# Antibody swaps against a Marinicella sigma factor

The target is the RNA polymerase ECF-type sigma factor from Marinicella sp. NBU2979.

Target sequence: MKSEKVYIEYLLLKAQAGNAQAGEDLMSILNAKIKAFALKLLGGSEAVDDCVQESLLKVYQRMNQLRQVKAVHAWIYRIVYSTCMDHIRKNPTTVNEAIEASEDLSDFERQLDIKAAIAALPKGQQVIIYLFYYEGFNVAEVAEILAKPAGTIKYLLFTARDQIKSKLNQN

Starting antibody Fv, each chain numbered sequentially: VH: EVKLVESEGGLVQPGSSMKFSCTASGFTFSDSTMAWVRQVPGKGLEWVANITSLLNRADYLDSLKSRFIISRDNAKNILYLQMSSLKSEDTATYYCARIDSDTDALYWGQGTTLTVSS VL: DIVMTQSQKFMSTSVGDRVSVTCKASQNIGPMLAWYQQKPGQSPKALIYSASSRLSGVPDRFTGSGSGTDFTLTINNVQSEDLAYFCQQYLTNNWTFGGGTKLEIK

Here is the predicted structure of the unmutated complex.
């Protein structure tokens, strides 16, 4: 939601100026957003809570270094992404048949046919769809969050749209 | 009007260092991904590096990664390329470029020539 | 690296002709291709993005087509100043460019 992003920017500015309550309020709001994204990345893995806590700690420790407040949203999601990917590299067994990653019941439930079509996509494309359509990040921001080329993001969005359209026509 | 003006080039010895700057105007520099591209004499265009606007993430041509550093000063609207351990193969015309976020098209500066020769 | 090949280094043509400049990618890049014009002593200028979309101010005598690995820039009504054309893939951050095609106007 746009107003939530503006509120997060406001809380960050207040926290950087030394307002402790704003810092606490910021961490509280971020906990839910970070968990939602970590679930997309790790599925139901037991590592989710550890990655959420590690990500919150990194945000807390580094938030005074962020010079452009408008970058805070992509910056937080980049921290979550890198933290979760580091965990996957250290624990390769979490990649073992992670089919549960494609069944996110905390998801947005609007159109069942569309939800099923998205769930049939490769995991990488599901993450891109989540960031672009649900979180409202633009292509450049998604590319920064995922550390991927912008052209790759555009191409994967293009192919994802084709695959979703094809799936819906098979109903 | 988008305008990109590279600093003066030069003739340098192998092993030397050099820094190019590019002064930008006519667009919001702090919102733009910026790049360096070079044109090697007798060869084509070669991407050197880019740097993102939001998180200053830099990517490099693999062969240049250890010797070249891209950076930016958003307050001054200046893009930099620091080049070290220069080789004769680095002789080229260097272009500052802006990537348009909507089209991904490159808007090029006028170019500046580096000659690395003993 | 994704290799971009423009097999024709030079093409002879006349003012008013229709010319097709080709570009081939070593792997599928979807529509993530741009075309540039470069005149002698000048920096490149963008003509086409996303394989077929003209940038603002580019004459409609320039048309791009193709997707995947095979791309074409068609130039209708060739002018005396139409000189060199380069393709570029931007699927990856390691952008690669075609070697260029120079038109020789008779």

All structures and binding outcomes here are computer predictions, not measurements.

## Heavy-chain D104Y

Q: Would heavy-chain D104Y be considered affinity-maturing?

A: No, it sharply erodes predicted affinity. In CDR-H3, D104 forms a salt bridge with target K154, while the tyrosine candidate finds no reliable pose. The site probably suits a small, polar side chain better than a ring.

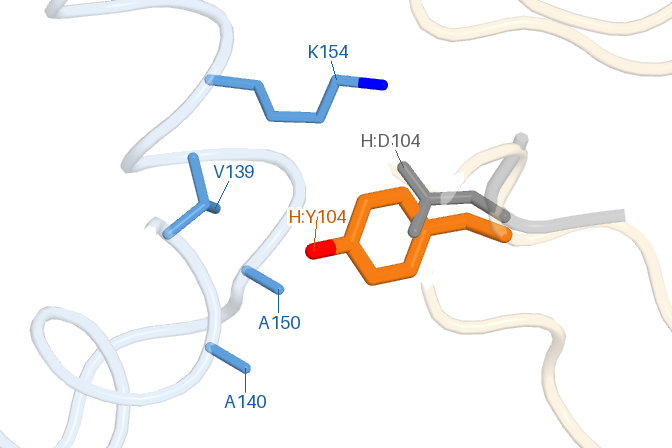
Heavy-chain D104Y near target A150 and K154, with the old side chain gray, the new one orange and target residues blue. The close-ups each come from a single predicted structure, whose polar contacts are dashed; the description keeps to bonds found in a majority of the models.

## Heavy-chain N56D + light-chain G30Y + N93T

Q: Does this candidate still hold onto the target as well as before?

A: No, it is predicted to hold on far less well. Originally, N56 has no steady contact, G30 grazes target Y155 and N93 rests on target P149. The candidate's placement is uncertain, and no single swap can be blamed.

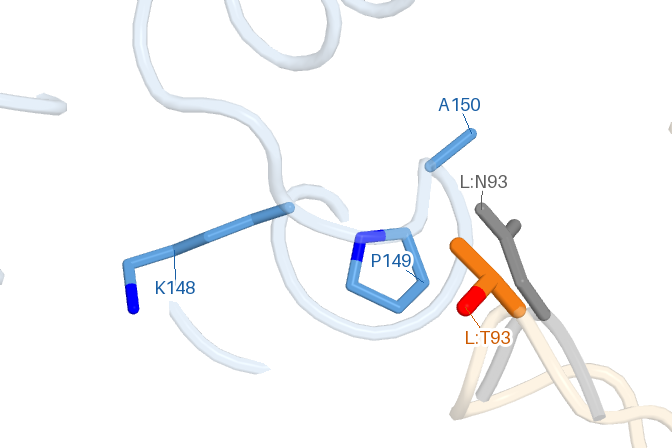
Light-chain N93T, overlaid on the earlier pose, near target K148 and P149.

## Light-chain M32S + L91A + N93F

Q: Would this candidate be preferred over the working design?

A: No, the working design is predicted to bind better. M32 lies against target G151 and K154, L91 against Y155, and N93 against P149. Shrinking the first two may sacrifice hydrophobic contact, though no dependable pose emerges to confirm this.

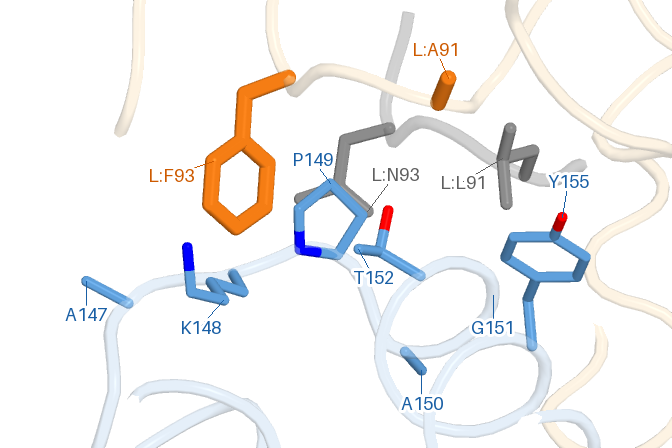
Light-chain L91A + N93F near target P149, T152 and Y155.

## Heavy-chain L55N + N56P + light-chain G30S

Q: How would you describe the impact of these swaps on binding?

A: Strongly negative, most likely, with no convincing complex modelled. N56 and G30 make little contact, but L55, in CDR-H2, nestles against target W75, R78 and E144. Polar asparagine may suit that aromatic neighbor poorly, and proline could distort the loop.

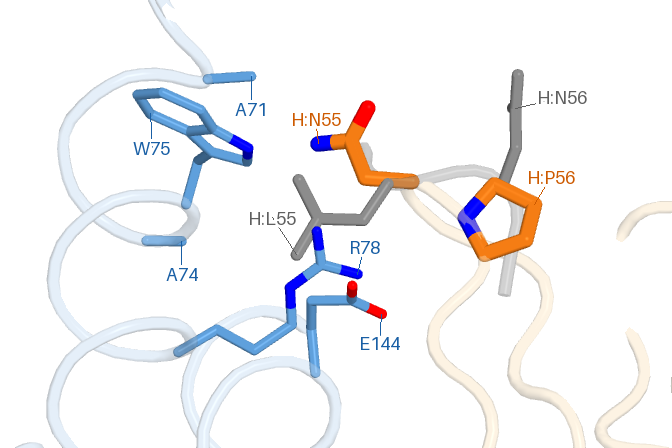
Heavy-chain L55N + N56P near target W75, R78 and E144.

## Heavy-chain R57F

Q: Does the heavy-chain R57F candidate retain less affinity than the working design?

A: Yes, it is predicted to retain far less. R57 only brushes target A143, E144, A147 and K148, yet the phenylalanine candidate cannot be placed reliably. Such light contacts do not explain the loss.

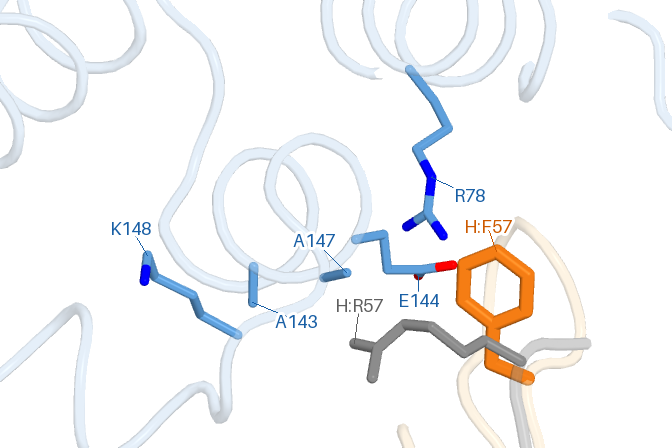
Heavy-chain R57F near target R78, E144 and A147.

## Heavy-chain T52R + L55R + light-chain L91S

Q: Would these swaps be considered affinity-maturing?

A: No, predicted affinity falls steeply and the pose becomes uncertain. T52 hydrogen-bonds to target E144, and a long arginine may not fit there. L55R puts positive charge where leucine meets target R78, while L91S removes a hydrophobic partner for target Y155.

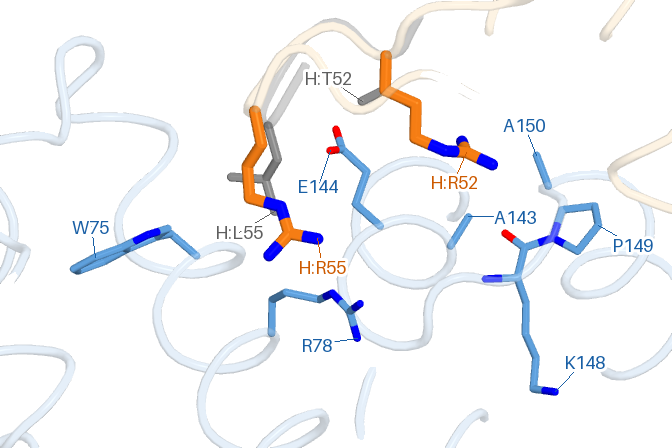
Heavy-chain T52R + L55R, overlaid on the earlier pose, near target W75, R78 and E144.

## Heavy-chain D31T + L55M + light-chain Y90F

Q: Does this candidate hold onto the target as well as before?

A: No, its predicted hold is much weaker, with no settled pose. D31 has no consistent contact and Y90 skims target G151. Methionine stays hydrophobic but lacks the branched shape that L55 sets against target W75, which may matter.

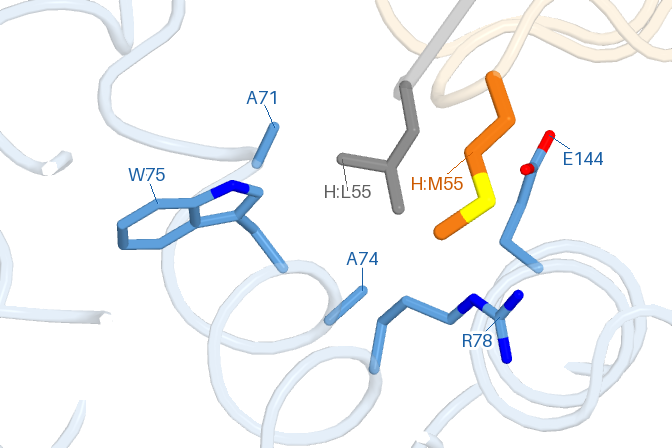
Heavy-chain L55M near target A74, W75 and R78.

## Light-chain M32F

Q: Would light-chain M32F be preferred for engaging the target?

A: No, the working design is predicted to bind far better. Flexible M32, in CDR-L1, fits against target G151 and K154, whereas the candidate docks unreliably. A rigid ring probably adapts less well to this helix surface.

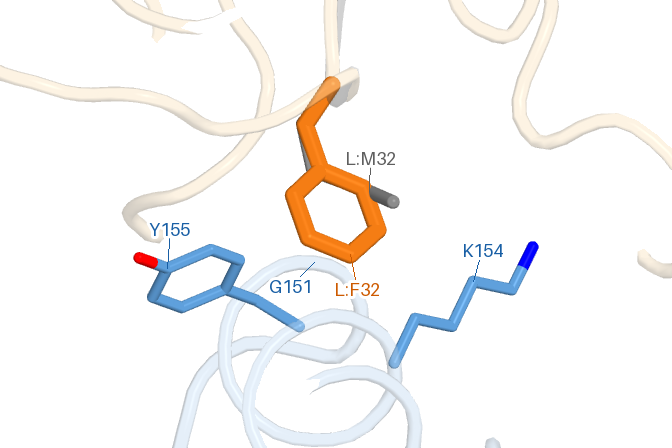
Light-chain M32F, overlaid on the earlier pose, near target G151, K154 and Y155.

## Heavy-chain N56D + light-chain L91F + N93T

Q: How would you describe the impact of these swaps on binding?

A: Strongly positive, most likely, and this becomes the working design. Previously idle position 56 gains a salt bridge to target R67. In CDR-L3, F91 leans on target T152 instead of Y155, keeping a backbone hydrogen bond to T152, while T93 touches K148 as well as P149.

Heavy-chain R57 gains a salt bridge to target E144 but nears like-charged R78. Heavy-chain D104 and light-chain M32 both leave target K154, so those contacts appear dispensable. N56D + N93T fared badly alongside G30Y, suggesting that L91F helps, G30Y hurts, or both.

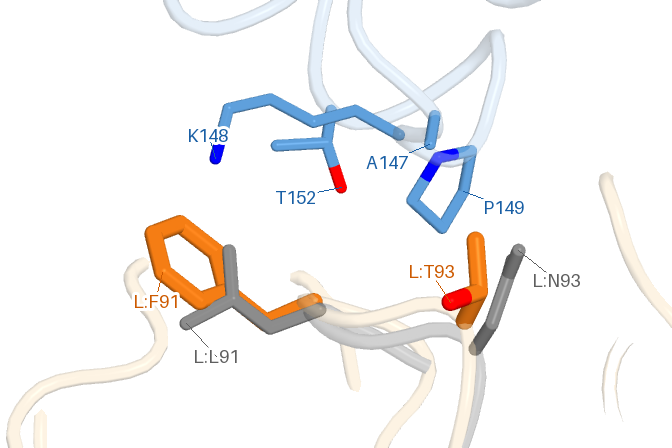
Light-chain L91F + N93T, with the old binder overlaid on the new pose, near target K148, P149 and T152.

## Heavy-chain T52R + S101W + light-chain T93V

Q: Does this candidate retain less affinity than the working design?

A: Yes, far less is predicted, and its placement is doubtful. T52R again removes the hydroxyl that bonds to target E144. S101W adds bulk where serine just reaches target K154, and T93V removes a polar group beside target K148 and P149. Any of these could contribute.

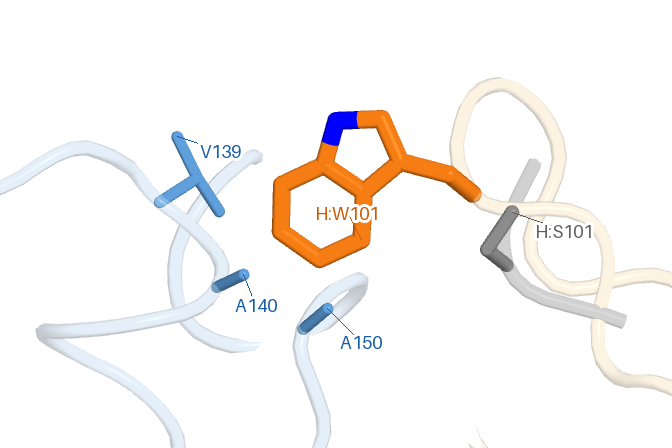
Heavy-chain S101W near target V139, A140 and A150.

## Heavy-chain T52V + L55I + S101E

Q: Would these swaps be considered affinity-maturing?

A: No, they greatly erode predicted affinity, leaving no trustworthy pose. Valine matches T52 in size but cannot replace its side-chain hydrogen bond to target E144. L55I reshapes the contact with target W75, and S101E adds charge at the interface's edge.

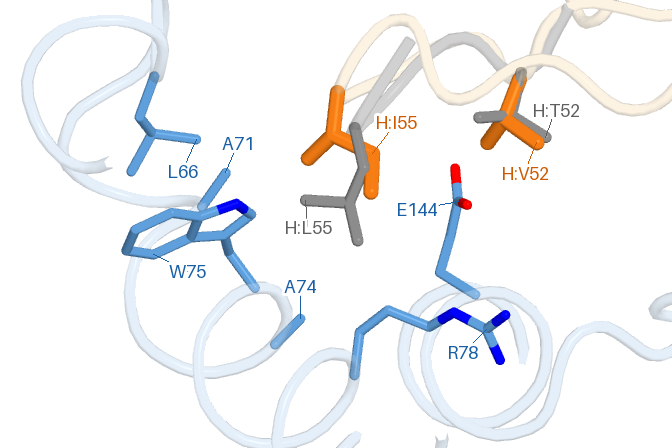
Heavy-chain T52V + L55I, overlaid on the earlier pose, near target W75, R78 and E144.

## Heavy-chain L55I

Q: Does the heavy-chain L55I candidate hold onto the target as well as before?

A: Yes, it is predicted to hold even better, and becomes the working design. I55 keeps leucine's packing against target W75, R78 and E144. It loses its backbone hydrogen bond to E144, while heavy-chain R57 gains a bond to that residue's backbone. Isoleucine's branching may seat the loop better. The previous loss therefore probably involves T52V, S101E or both.

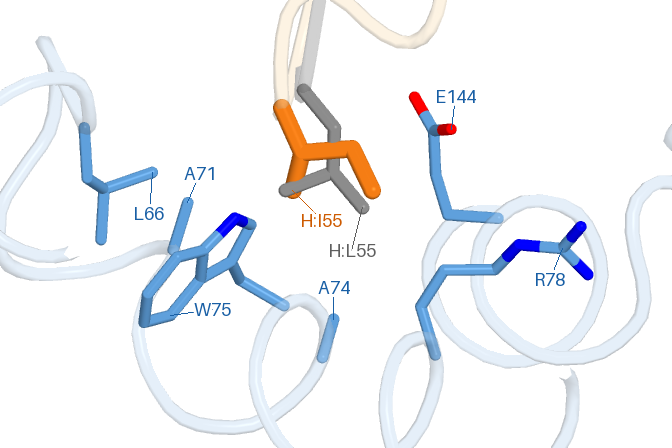
Heavy-chain L55I near target A74, W75, R78 and E144.

## Heavy-chain R57F + light-chain Y90M + T92N

Q: Would this candidate be preferred over the working design?

A: Yes, it is predicted to bind better, and all three swaps carry forward. F57 gives up arginine's bonds to target E144 and contact with A147, but lies against R78 without like-charge repulsion. M90 keeps a backbone hydrogen bond to target T152. N92 hydrogen-bonds to target K148, where threonine merely grazed P149.

Heavy-chain S53 moves its hydrogen bonding from target Q68 to E144, heavy-chain L54 trades target A71 for A140, and light-chain F91 loses its bond to T152. R57F alone hurt the starting design, so its effect may depend on context, and no swap earns sole credit.

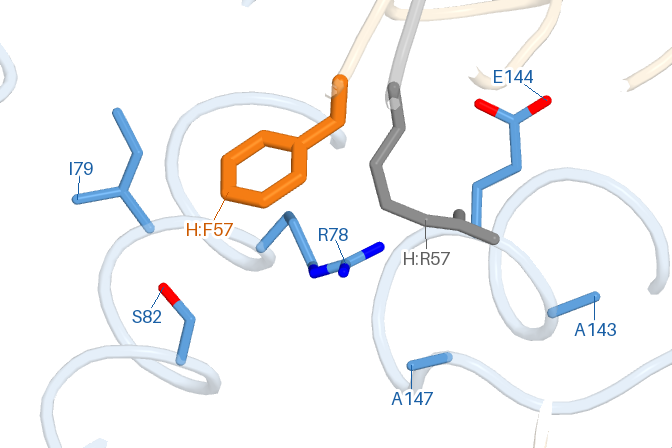
Heavy-chain R57F near target R78, I79 and E144.

## Heavy-chain T52K + F57S + D104F

Q: How would you describe the impact of these swaps on binding?

A: Strongly negative, most likely, with no clear binding mode. T52K discards the hydroxyl facing target E144, and F57S the ring against target R78. D104 now touches target P149 and hydrogen-bonds to the G151 backbone, a bond that phenylalanine's side chain cannot make.

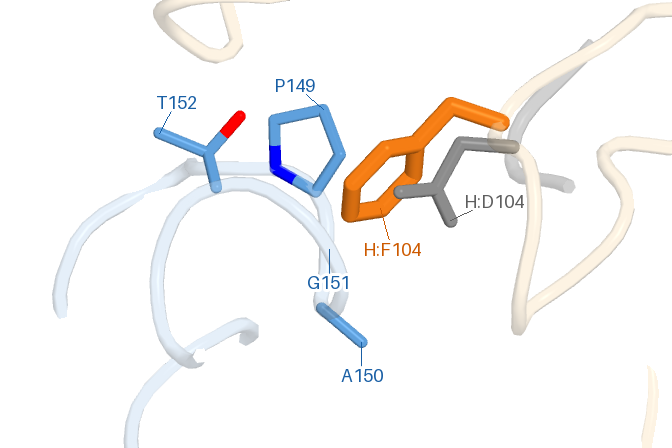
Heavy-chain D104F, overlaid on the earlier pose, near target P149 and G151.

## Heavy-chain F57D + light-chain P31F + M32Y

Q: Does this candidate retain less affinity than the working design?

A: Yes, much less is predicted, and its pose is unresolved. Aspartate could in principle pair with target R78, but it forfeits F57's packing. P31 rests on target Y155 and M32 on G151, T152 and Y155, so two rings may crowd that helix.

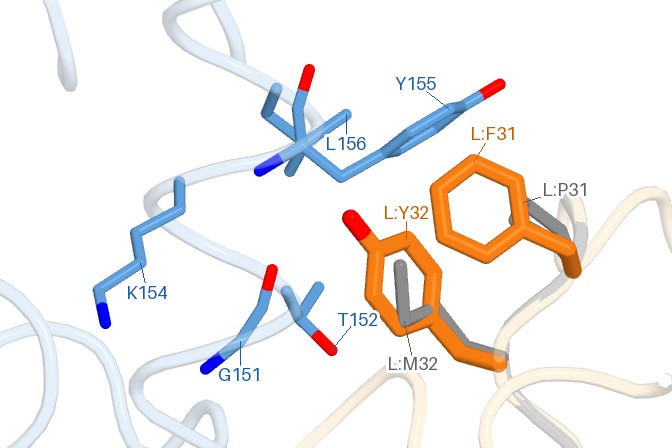
Light-chain P31F + M32Y, overlaid on the earlier pose, near target G151, T152 and Y155.

## The resulting design

The best design carries heavy-chain L55I + N56D + R57F and light-chain Y90M + L91F + T92N + N93T. Its interface is confidently modelled, and it is predicted to bind far better than the start.

Final sequence: VH: EVKLVESEGGLVQPGSSMKFSCTASGFTFSDSTMAWVRQVPGKGLEWVANITSLIDFADYLDSLKSRFIISRDNAKNILYLQMSSLKSEDTATYYCARIDSDTDALYWGQGTTLTVSS VL: DIVMTQSQKFMSTSVGDRVSVTCKASQNIGPMLAWYQQKPGQSPKALIYSASSRLSGVPDRFTGSGSGTDFTLTINNVQSEDLAYFCQQMFNTNWTFGGGTKLEIK

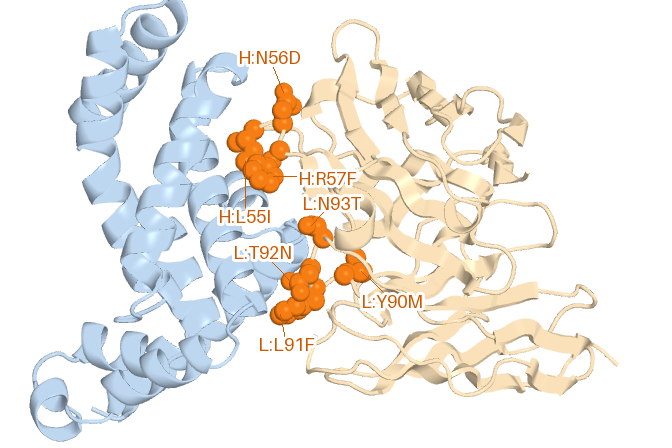
The final complex, with the target pale blue, the binder pale orange and changed side chains as orange spheres.

## What this target wants

On the heavy chain, the predictions favor a CDR-H2 loop that hydrogen-bonds to target E144 through the side chains of T52 and S53 and the backbones of residues 53 to 55. They favor a branched hydrophobe at 55, preferably isoleucine, against target A74, W75 and R78. In this setting, phenylalanine at 57 also suits R78. Heavy-chain aspartates 56, 59 and 62 pair with target R67, R78 and R89 respectively, while small, polar D104 meets the target's G151 backbone.

On the light chain, they favor P31 and flexible M32 against target Y155, with M90's backbone and F91's ring meeting target T152. Small polar residues at 92 and 93 engage target A147 to P149.

They disfavor aromatic rings at heavy-chain 104 and light-chain 32, each tested alone. Replacing heavy-chain T52, or putting polar or charged residues at heavy-chain 55, also looks unfavorable, though that evidence comes only from combined swaps.